The target is a heme-binding protein from Oceanospirillaceae, possibly a single domain of it.

Target sequence: MTTAAIQQTVAATESAIQLCMAAMEQAKSLQIQICVCVVDLAGEPLAAIRMNGAPLISPEVARKKAFTAVSFGKPTLDWQTNLANRQNVLLGLQSEPNFTFLGGGLPIKVNDTVVGAIGVSGGNEQQDIECATHAIQSVFHNN

Starting minibinder sequence: MEKIFTLKDFGKLIDDDPDSRRIIILNNDDDDGDVIARYERGDKTYIFLIKKDEDGDYNLYLLN

A model of the two together, with the target as the first chain:
């Protein structure tokens, strides 16, 4: 008999909403305006927020960062090092509409298992990373 | 306006609903920390105000 189904752990809606709000709190502290997107294991948005004044492109860039992070299970910034001497991979991935190597996408992990991802866009690259990192630490620091 | 959910109970309602797409759209209109949540289920749209209470917990109040 073929196994008909499996169970997977995915980010809860409560956590996705809290991640968005925590990232926004850090953005306010940095005096920037961001967009946040939290995605499930399929890369589908669970929750998203756009702060007033965030750049027009930021909702889509935040979504791509989250999608990329969940797809590969690693921070989007890691691709900048990995692609430095892998030009054929870079060219292939750049044609993918949902891929970005811009920092600010982080996988959400519970007990080393990826359960989703968060993406942040609106500040500079380091600020976007700080907002995403702060959000994960704020929501899951006692895991 | 009346409190309808804690954030925890709202999240569980969404996560336990097999017909929900679980997409929550949030907006922030100003600096006071209030967030508006939009949730679509079937042909209905629910608009909530999310506020943090004095204990630090989030609560949802229906606006429509």
């Amino acid at each position: 008999m073929t196994t008909a189904a499996i169970q997977q752990t995915v980010a809860a809606t409560e956590s996705a909403i809290q991640l968005c709000m925590a990232a926004m709190e850090q953005a306010k502290s940095l005096q920037i305006q961001i967009c946040v997107c939290v995605v499930d294991l399929a890369g589908e948005p669970l929750a998203a927020i756009r702060m007033n004044g965030a750049p027009l492109i930021s909702p889509e860039v935040a979504r791509k960062k989250a999608f990329t992070a969940v797809s590969f299970g690693k921070p989007t910034l890691d691709w900048q090092t990995n692609l430095a001497n892998r030009q054929n991979v870079l060219l292939g991935l750049q044609s993918e509409p949902n891929f970005t190597f811009l920092g600010g996408g982080l996988p959400i992990k519970v007990n080393d298992t990826v359960v989703g991802a968060i993406g942040v866009s609106g500040g500079n690259e380091q600020q976007d990373i700080e907002c995403a990192t702060h959000a994960i630490q704020s929501v899951f620091h006692n895991n | 306006m009346e409190k309808i959910f804690t954030l925890k109970d709202f999240g569980k309602l969404i996560d336990d609903d097999p017909d929900s797409r679980r997409i929550i759209i949030l907006n922030n209109d100003d600096d006071d920390g209030d967030v508006i949540a939009r949730y679509e289920r079937g042909d209905k749209t629910y608009i909530f105000l999310i506020k943090k209470d004095e204990d630090g917990d989030y609560n949802l109040y229906l606006l429509n």

All structures and effects described here come from computational prediction, and none has been measured in an assay.

L26->F is predicted to be deleterious relative to the starting design, the initial running best. Binder L26, on strand 2, packs against target I17, C20, A48 and I49 and hydrogen-bonds to A48, backbone to backbone. Phenylalanine only grazes target R50 and the binder shifts, suggesting that the ring fits this site poorly.

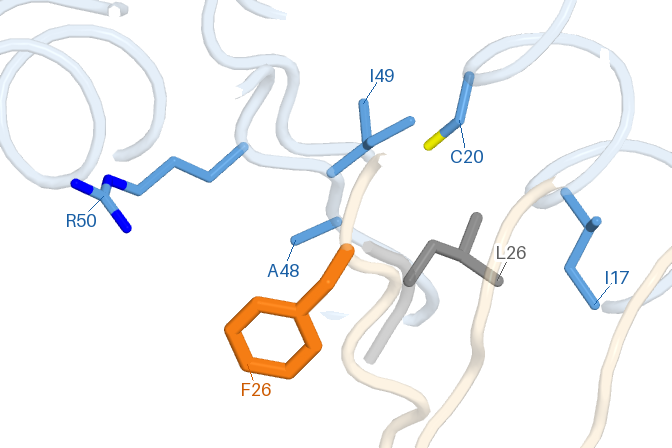
L26->F beside target I17, C20, A48, I49 and R50, with the old side chain gray, the new one orange and target residues blue. Here and below, any dashes link polar atoms that lie close in one sampled model; the text goes by what most predictions agree on, which may be fewer bonds.

D15->A also has a deleterious predicted effect. From helix 1, binder D15 packs on target T13 and hydrogen-bonds to both its side chain and its backbone. Alanine rests against target T9 and V10 instead, and the lost hydrogen bonds probably account for the cost.

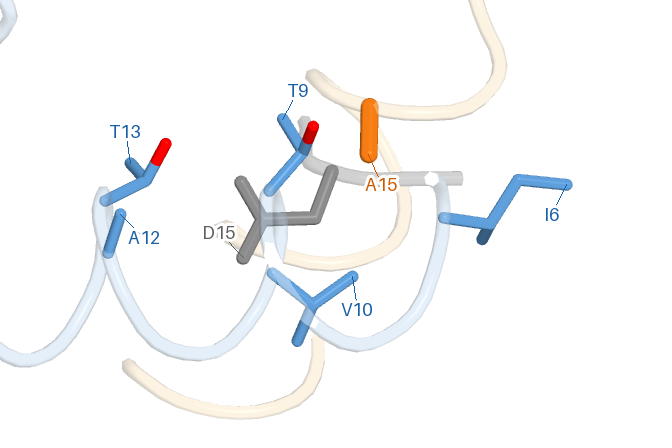
D15->A with target T9, V10, A12 and T13.

I14->V + L26->N + G33->A is predicted to be neutral and is not retained. Binder V14 keeps the packing on target T13, while loop position 33 loses a faint contact with target K28. N26 trades the leucine's contacts for a hydrogen bond to the target R50 backbone. The pose shifts and binder I23 pairs with target A48, which may compensate.

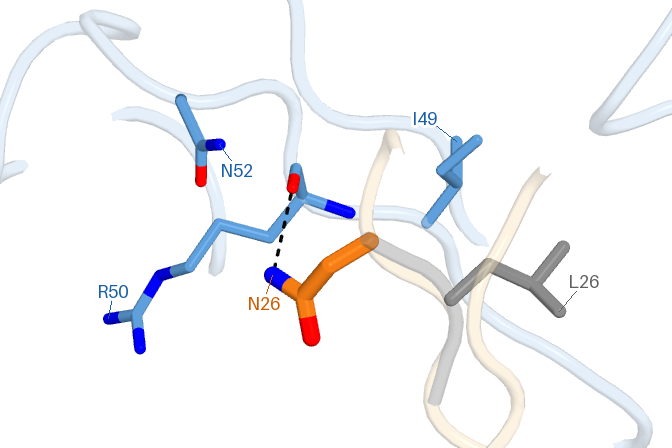
L26->N near target I49, R50 and N52, with the old binder laid onto the new pose.

For I14->Y + R22->L + I50->Q, the prediction is strongly deleterious. Previously, binder I14 packs on target T13, loop residue R22 bonds to the target A11 backbone and packs on L46, and binder I50 brushes target I17 and M21. The variant cannot be placed reliably on the target, so the contacts offer no explanation.

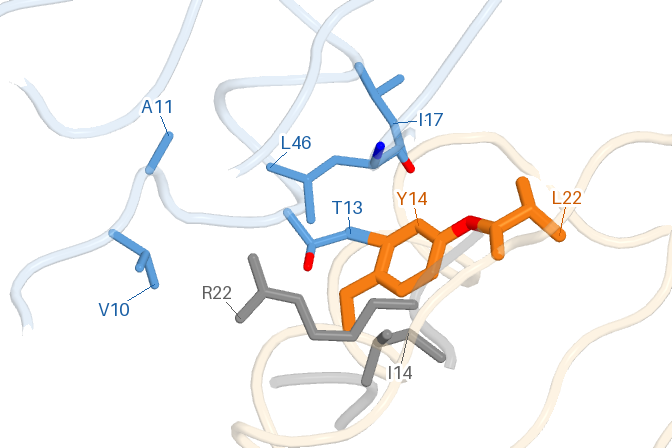
R22->L and I14->Y with target A11, T13, I17 and L46.

D15->N is predicted to be strongly deleterious. Despite its similar shape, asparagine gives up the hydrogen bonds to target T13 and only skims A12 and T13. Binder K8 also loses its salt bridge to target E14, and binder R22 its hold on A11 and L46. A neutral amide is a weaker acceptor than a carboxylate, which may matter here.

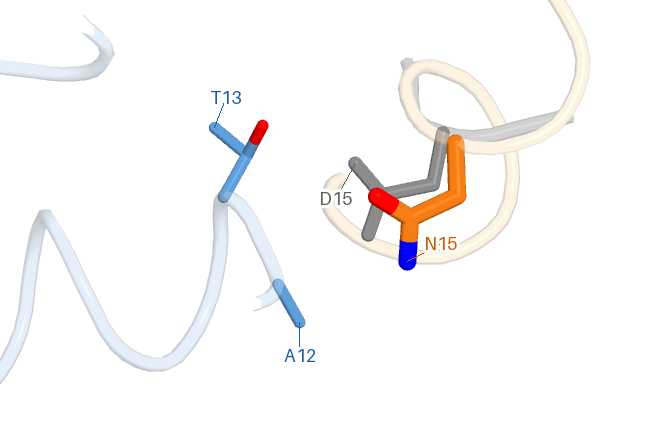
D15->N beside target A12 and T13.

L7->T comes out as deleterious in the prediction. Binder L7, on helix 1, lies against target E14, I17 and Q18. The shorter, more polar threonine hardly reaches them, and binder L26 loses its packing on I17, consistent with a loosened hydrophobic cluster.

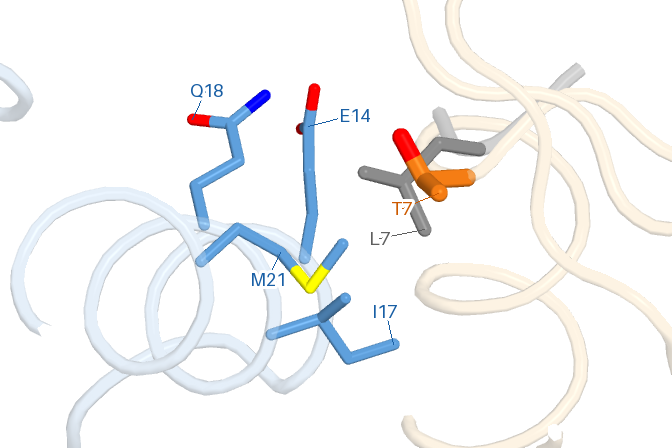
L7->T with target E14, I17, Q18 and M21.

K8->Y + G11->H + D30->L is predicted to be strongly deleterious. The mutations remove the salt bridge from binder K8 to target E14, add bulk where G11 passes target T13 and E14, and replace a loop aspartate near target N52. No dependable binding mode emerges, and the cause cannot be assigned to one mutation.

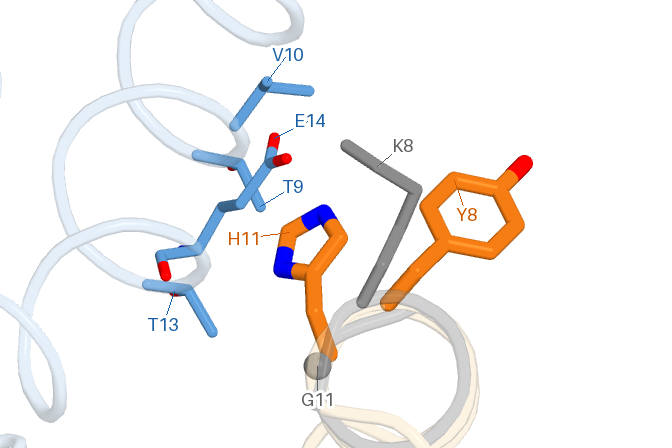
G11->H and K8->Y with target V10, T13 and E14.

The predicted effect of D15->M is deleterious. Methionine makes only glancing contact with target V10 and T13, and binder R22 lets go of A11 and L46. As with alanine, a nonpolar side chain cannot reproduce the aspartate's hydrogen bonds.

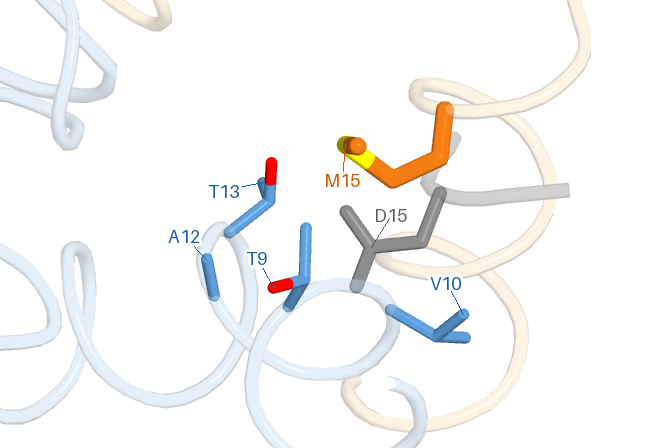
D15->M with target T9, V10, A12 and T13.

I50->Y is predicted to be strongly deleterious. On binder strand 4, isoleucine lightly touches target I17 and M21, whereas tyrosine packs on I17. However, binder R22 loses target A11 and L46, and binder I24 loses A47. The larger ring may disturb the fit of its neighbors.

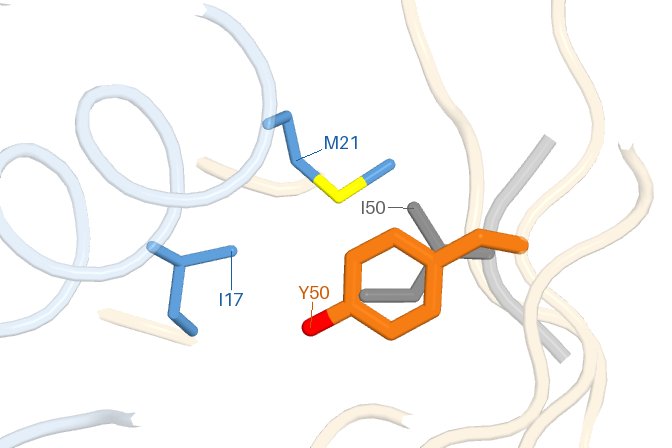
I50->Y facing target I17 and M21.

L7->F + L26->F + N28->Q likewise gives a strongly deleterious prediction. Binder F7 exchanges target E14 for M21, and F26 loses I17 and C20 while adding a backbone bond to R50. Binder Q28 gives up packing on target M24 and bonds to N52 through its own backbone. Binder I24 also loses its pairing with target L46, so the mutations together appear to unsettle the strand contact.

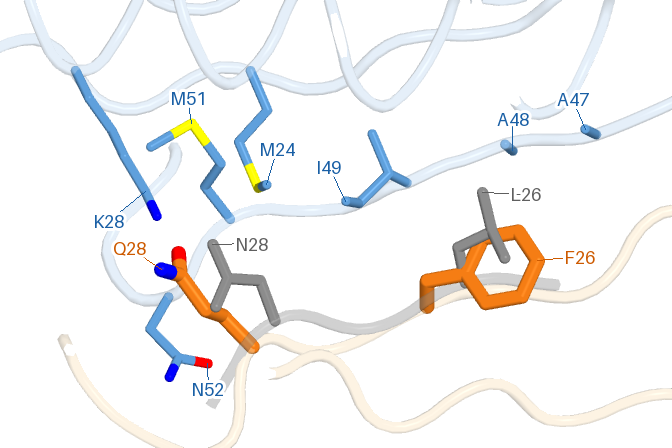
L26->F and N28->Q with target M24, A48, I49 and N52.

L7->F alone is predicted to be strongly deleterious. The ring again packs on target I17, Q18 and M21 but leaves E14. Binder K8 loses its salt bridge and L26 its contact with I17, and new backbone bonds to target R50 do not make up for this. Taken with the threonine result, the site seems to prefer leucine's size and shape.

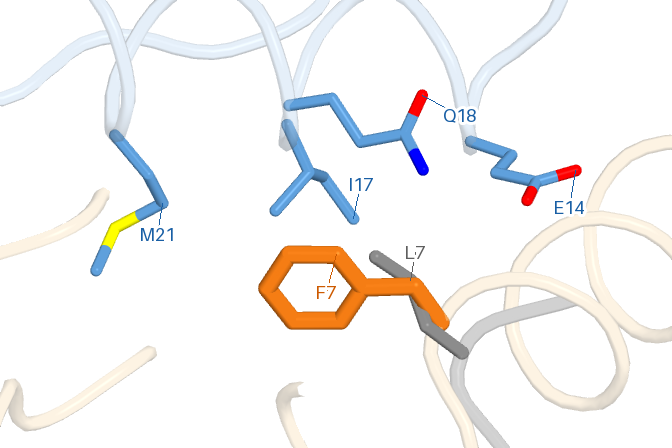
L7->F with target E14, I17, Q18 and M21.

I23->M + I25->Y + V35->E is deleterious by prediction. Binder M23 firms up a slight contact with target P45 and L46, while position 25 still only skims A48. On strand 3, binder E35 adds target M24 to the valine's contact with M21, and binder L26 loses I17. A charge between two methionines may be unfavorable, although this is not tested separately.

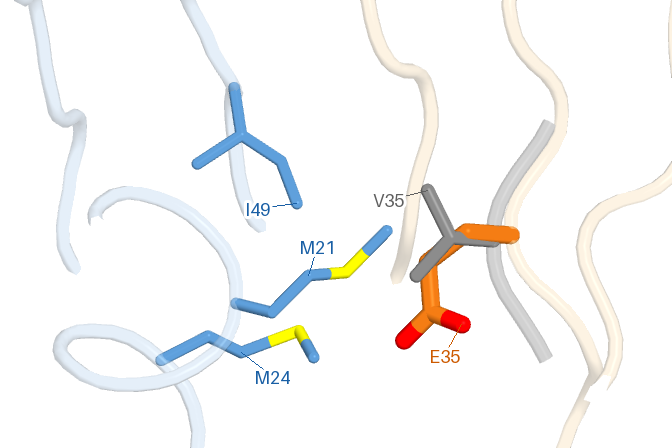
V35->E with target M21, M24 and I49.

I23->F is predicted to be beneficial and becomes the running best. In the loop just before strand 2, binder I23 scarcely meets target P45 and L46. Phenylalanine lies across P45, L46, A47 and A48, and its broad face probably buries more of this nonpolar stretch, outweighing the loss of binder I24 packing on A47.

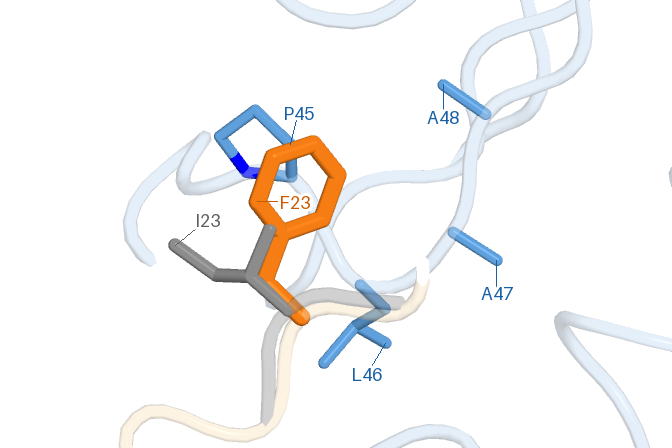
I23->F with target P45, L46, A47 and A48.

On this background, R22->D + D30->F + Y58->P is predicted to be strongly deleterious. Binder D22 loses the arginine's packing on target L46, F30 gains just a faint contact with target K28, and P58 leaves target M21. Binder F23 also loses L46 and A47. Proline may distort strand 5, but the individual effects are unresolved.

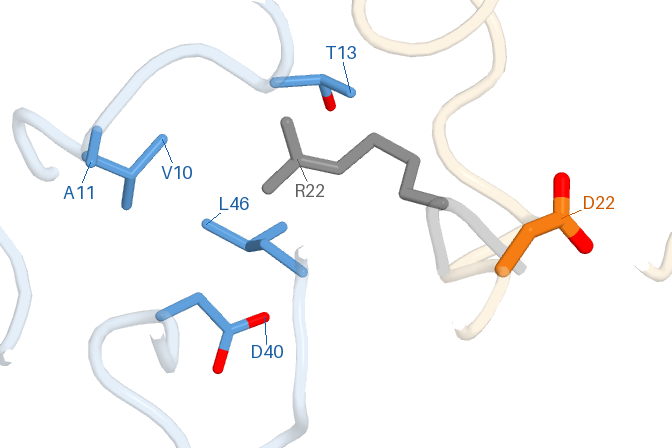
R22->D with target A11, T13, D40 and L46.

K8->H + I24->V + D29->N has a beneficial predicted effect, and all three mutations join F23 in the running best. Binder H8 still packs on target E14, with a hydrogen bond replacing the salt bridge. V24 keeps the packing on target I17 and the backbone bonds to L46 and A48, while position 29 has no lasting contact as either residue. These small differences do not explain the gain.

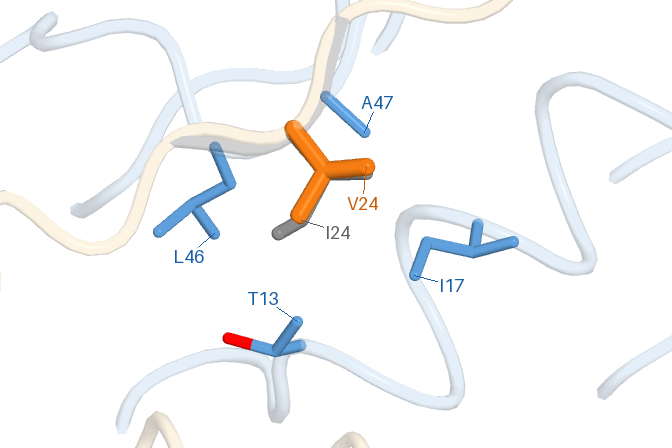
I24->V with target T13, I17, L46 and A47.

L7->D is predicted to be strongly deleterious. The leucine's packing on target E14, I17 and Q18 gives way to a complex that cannot be modelled with confidence. A carboxylate beside nonpolar I17 and acidic E14 would plausibly suffer both desolvation and repulsion.

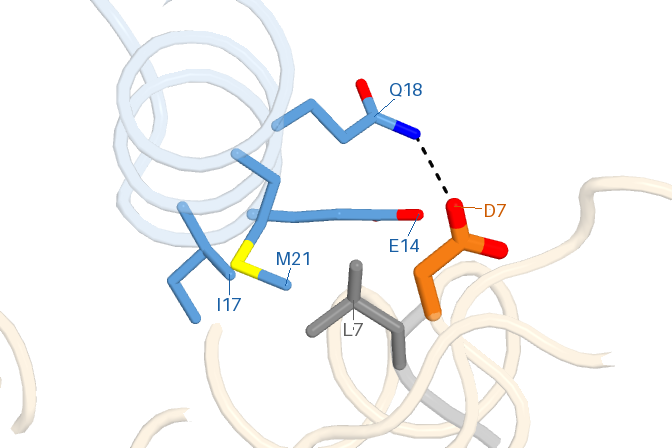
L7->D with target E14, I17, Q18 and M21.

The prediction for N28->A is neutral, and asparagine stays. In the running best, binder N28 packs on target M24 and M51 and bonds to the N52 backbone. Alanine keeps only M24, suggesting that the other two contacts contribute little.

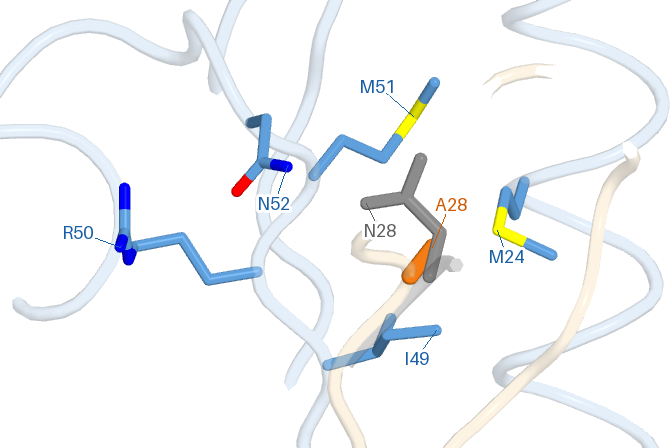
N28->A with target M24, M51 and N52.

D15->N, now on the updated running best, is again predicted to be strongly deleterious. Asparagine keeps one hydrogen bond to target T13 but loses the backbone bond and the packing. A new salt bridge from binder R22 to target D40 does not offset this. Why asparagine costs more than alanine or methionine is unclear from the contacts.

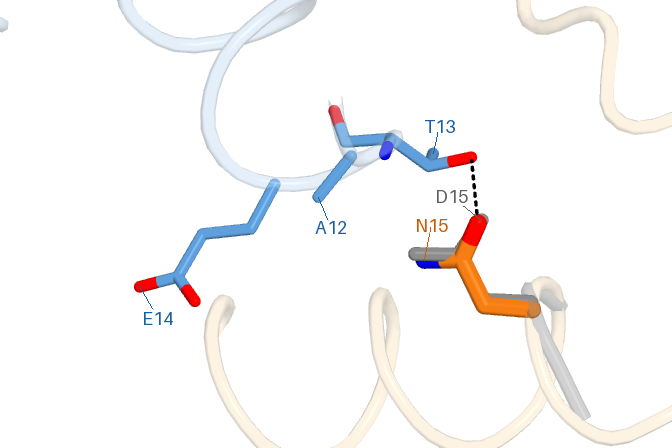
D15->N with target A12, T13 and E14.

I4->E + R22->K + V24->I is predicted to be deleterious. Binder position 4 stays off the interface, and the restored I24 makes the same contacts as valine. Binder K22 loses the arginine's bond to the target A11 backbone and only brushes T13, P45 and L46. This is the clearest structural change, though its effect is not isolated.

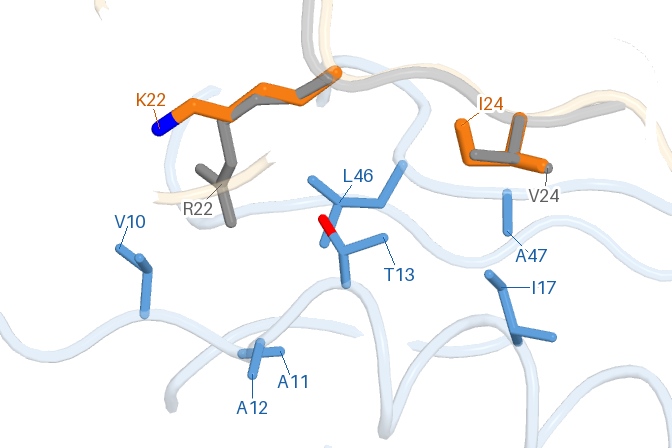
V24->I and R22->K with target A11, T13, I17 and L46.

The best design overall carries K8->H + I23->F + I24->V + D29->N. It has a confidently modelled interface and is predicted to bind far better than the starting design.

Final sequence: MEKIFTLHDFGKLIDDDPDSRRFVILNNNDDDGDVIARYERGDKTYIFLIKKDEDGDYNLYLLN

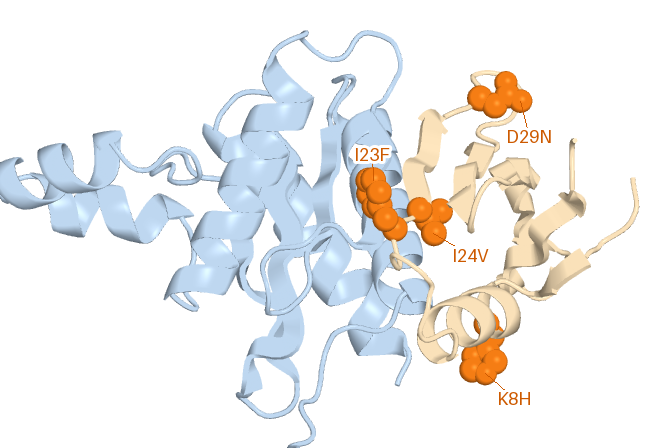
The final complex, with the target pale blue, the binder pale orange and side chains that differ from the start as orange spheres.

Against this target, the predictions favor a binder strand that pairs with the backbone of target L46, A48 and R50, preceded by an aromatic residue at position 23 covering target P45 to A48. Around target I17, they favor aliphatic side chains: leucine at binder positions 7 and 26, and valine or isoleucine at 24. Binder F10 completes this cluster, while V35 and Y58 cover target M21.

The clearest polar preference is for aspartate at binder position 15, hydrogen-bonded twice to target T13. The best design also has a hydrogen-bond donor at 8 facing target E14 and arginine at 22 reaching the A11 backbone, although neither position is varied alone. Position 28 tolerates alanine. The predictions disfavor phenylalanine at 7 or 26, tyrosine at 50, small polar or acidic residues at 7, and every tested replacement of D15, including asparagine.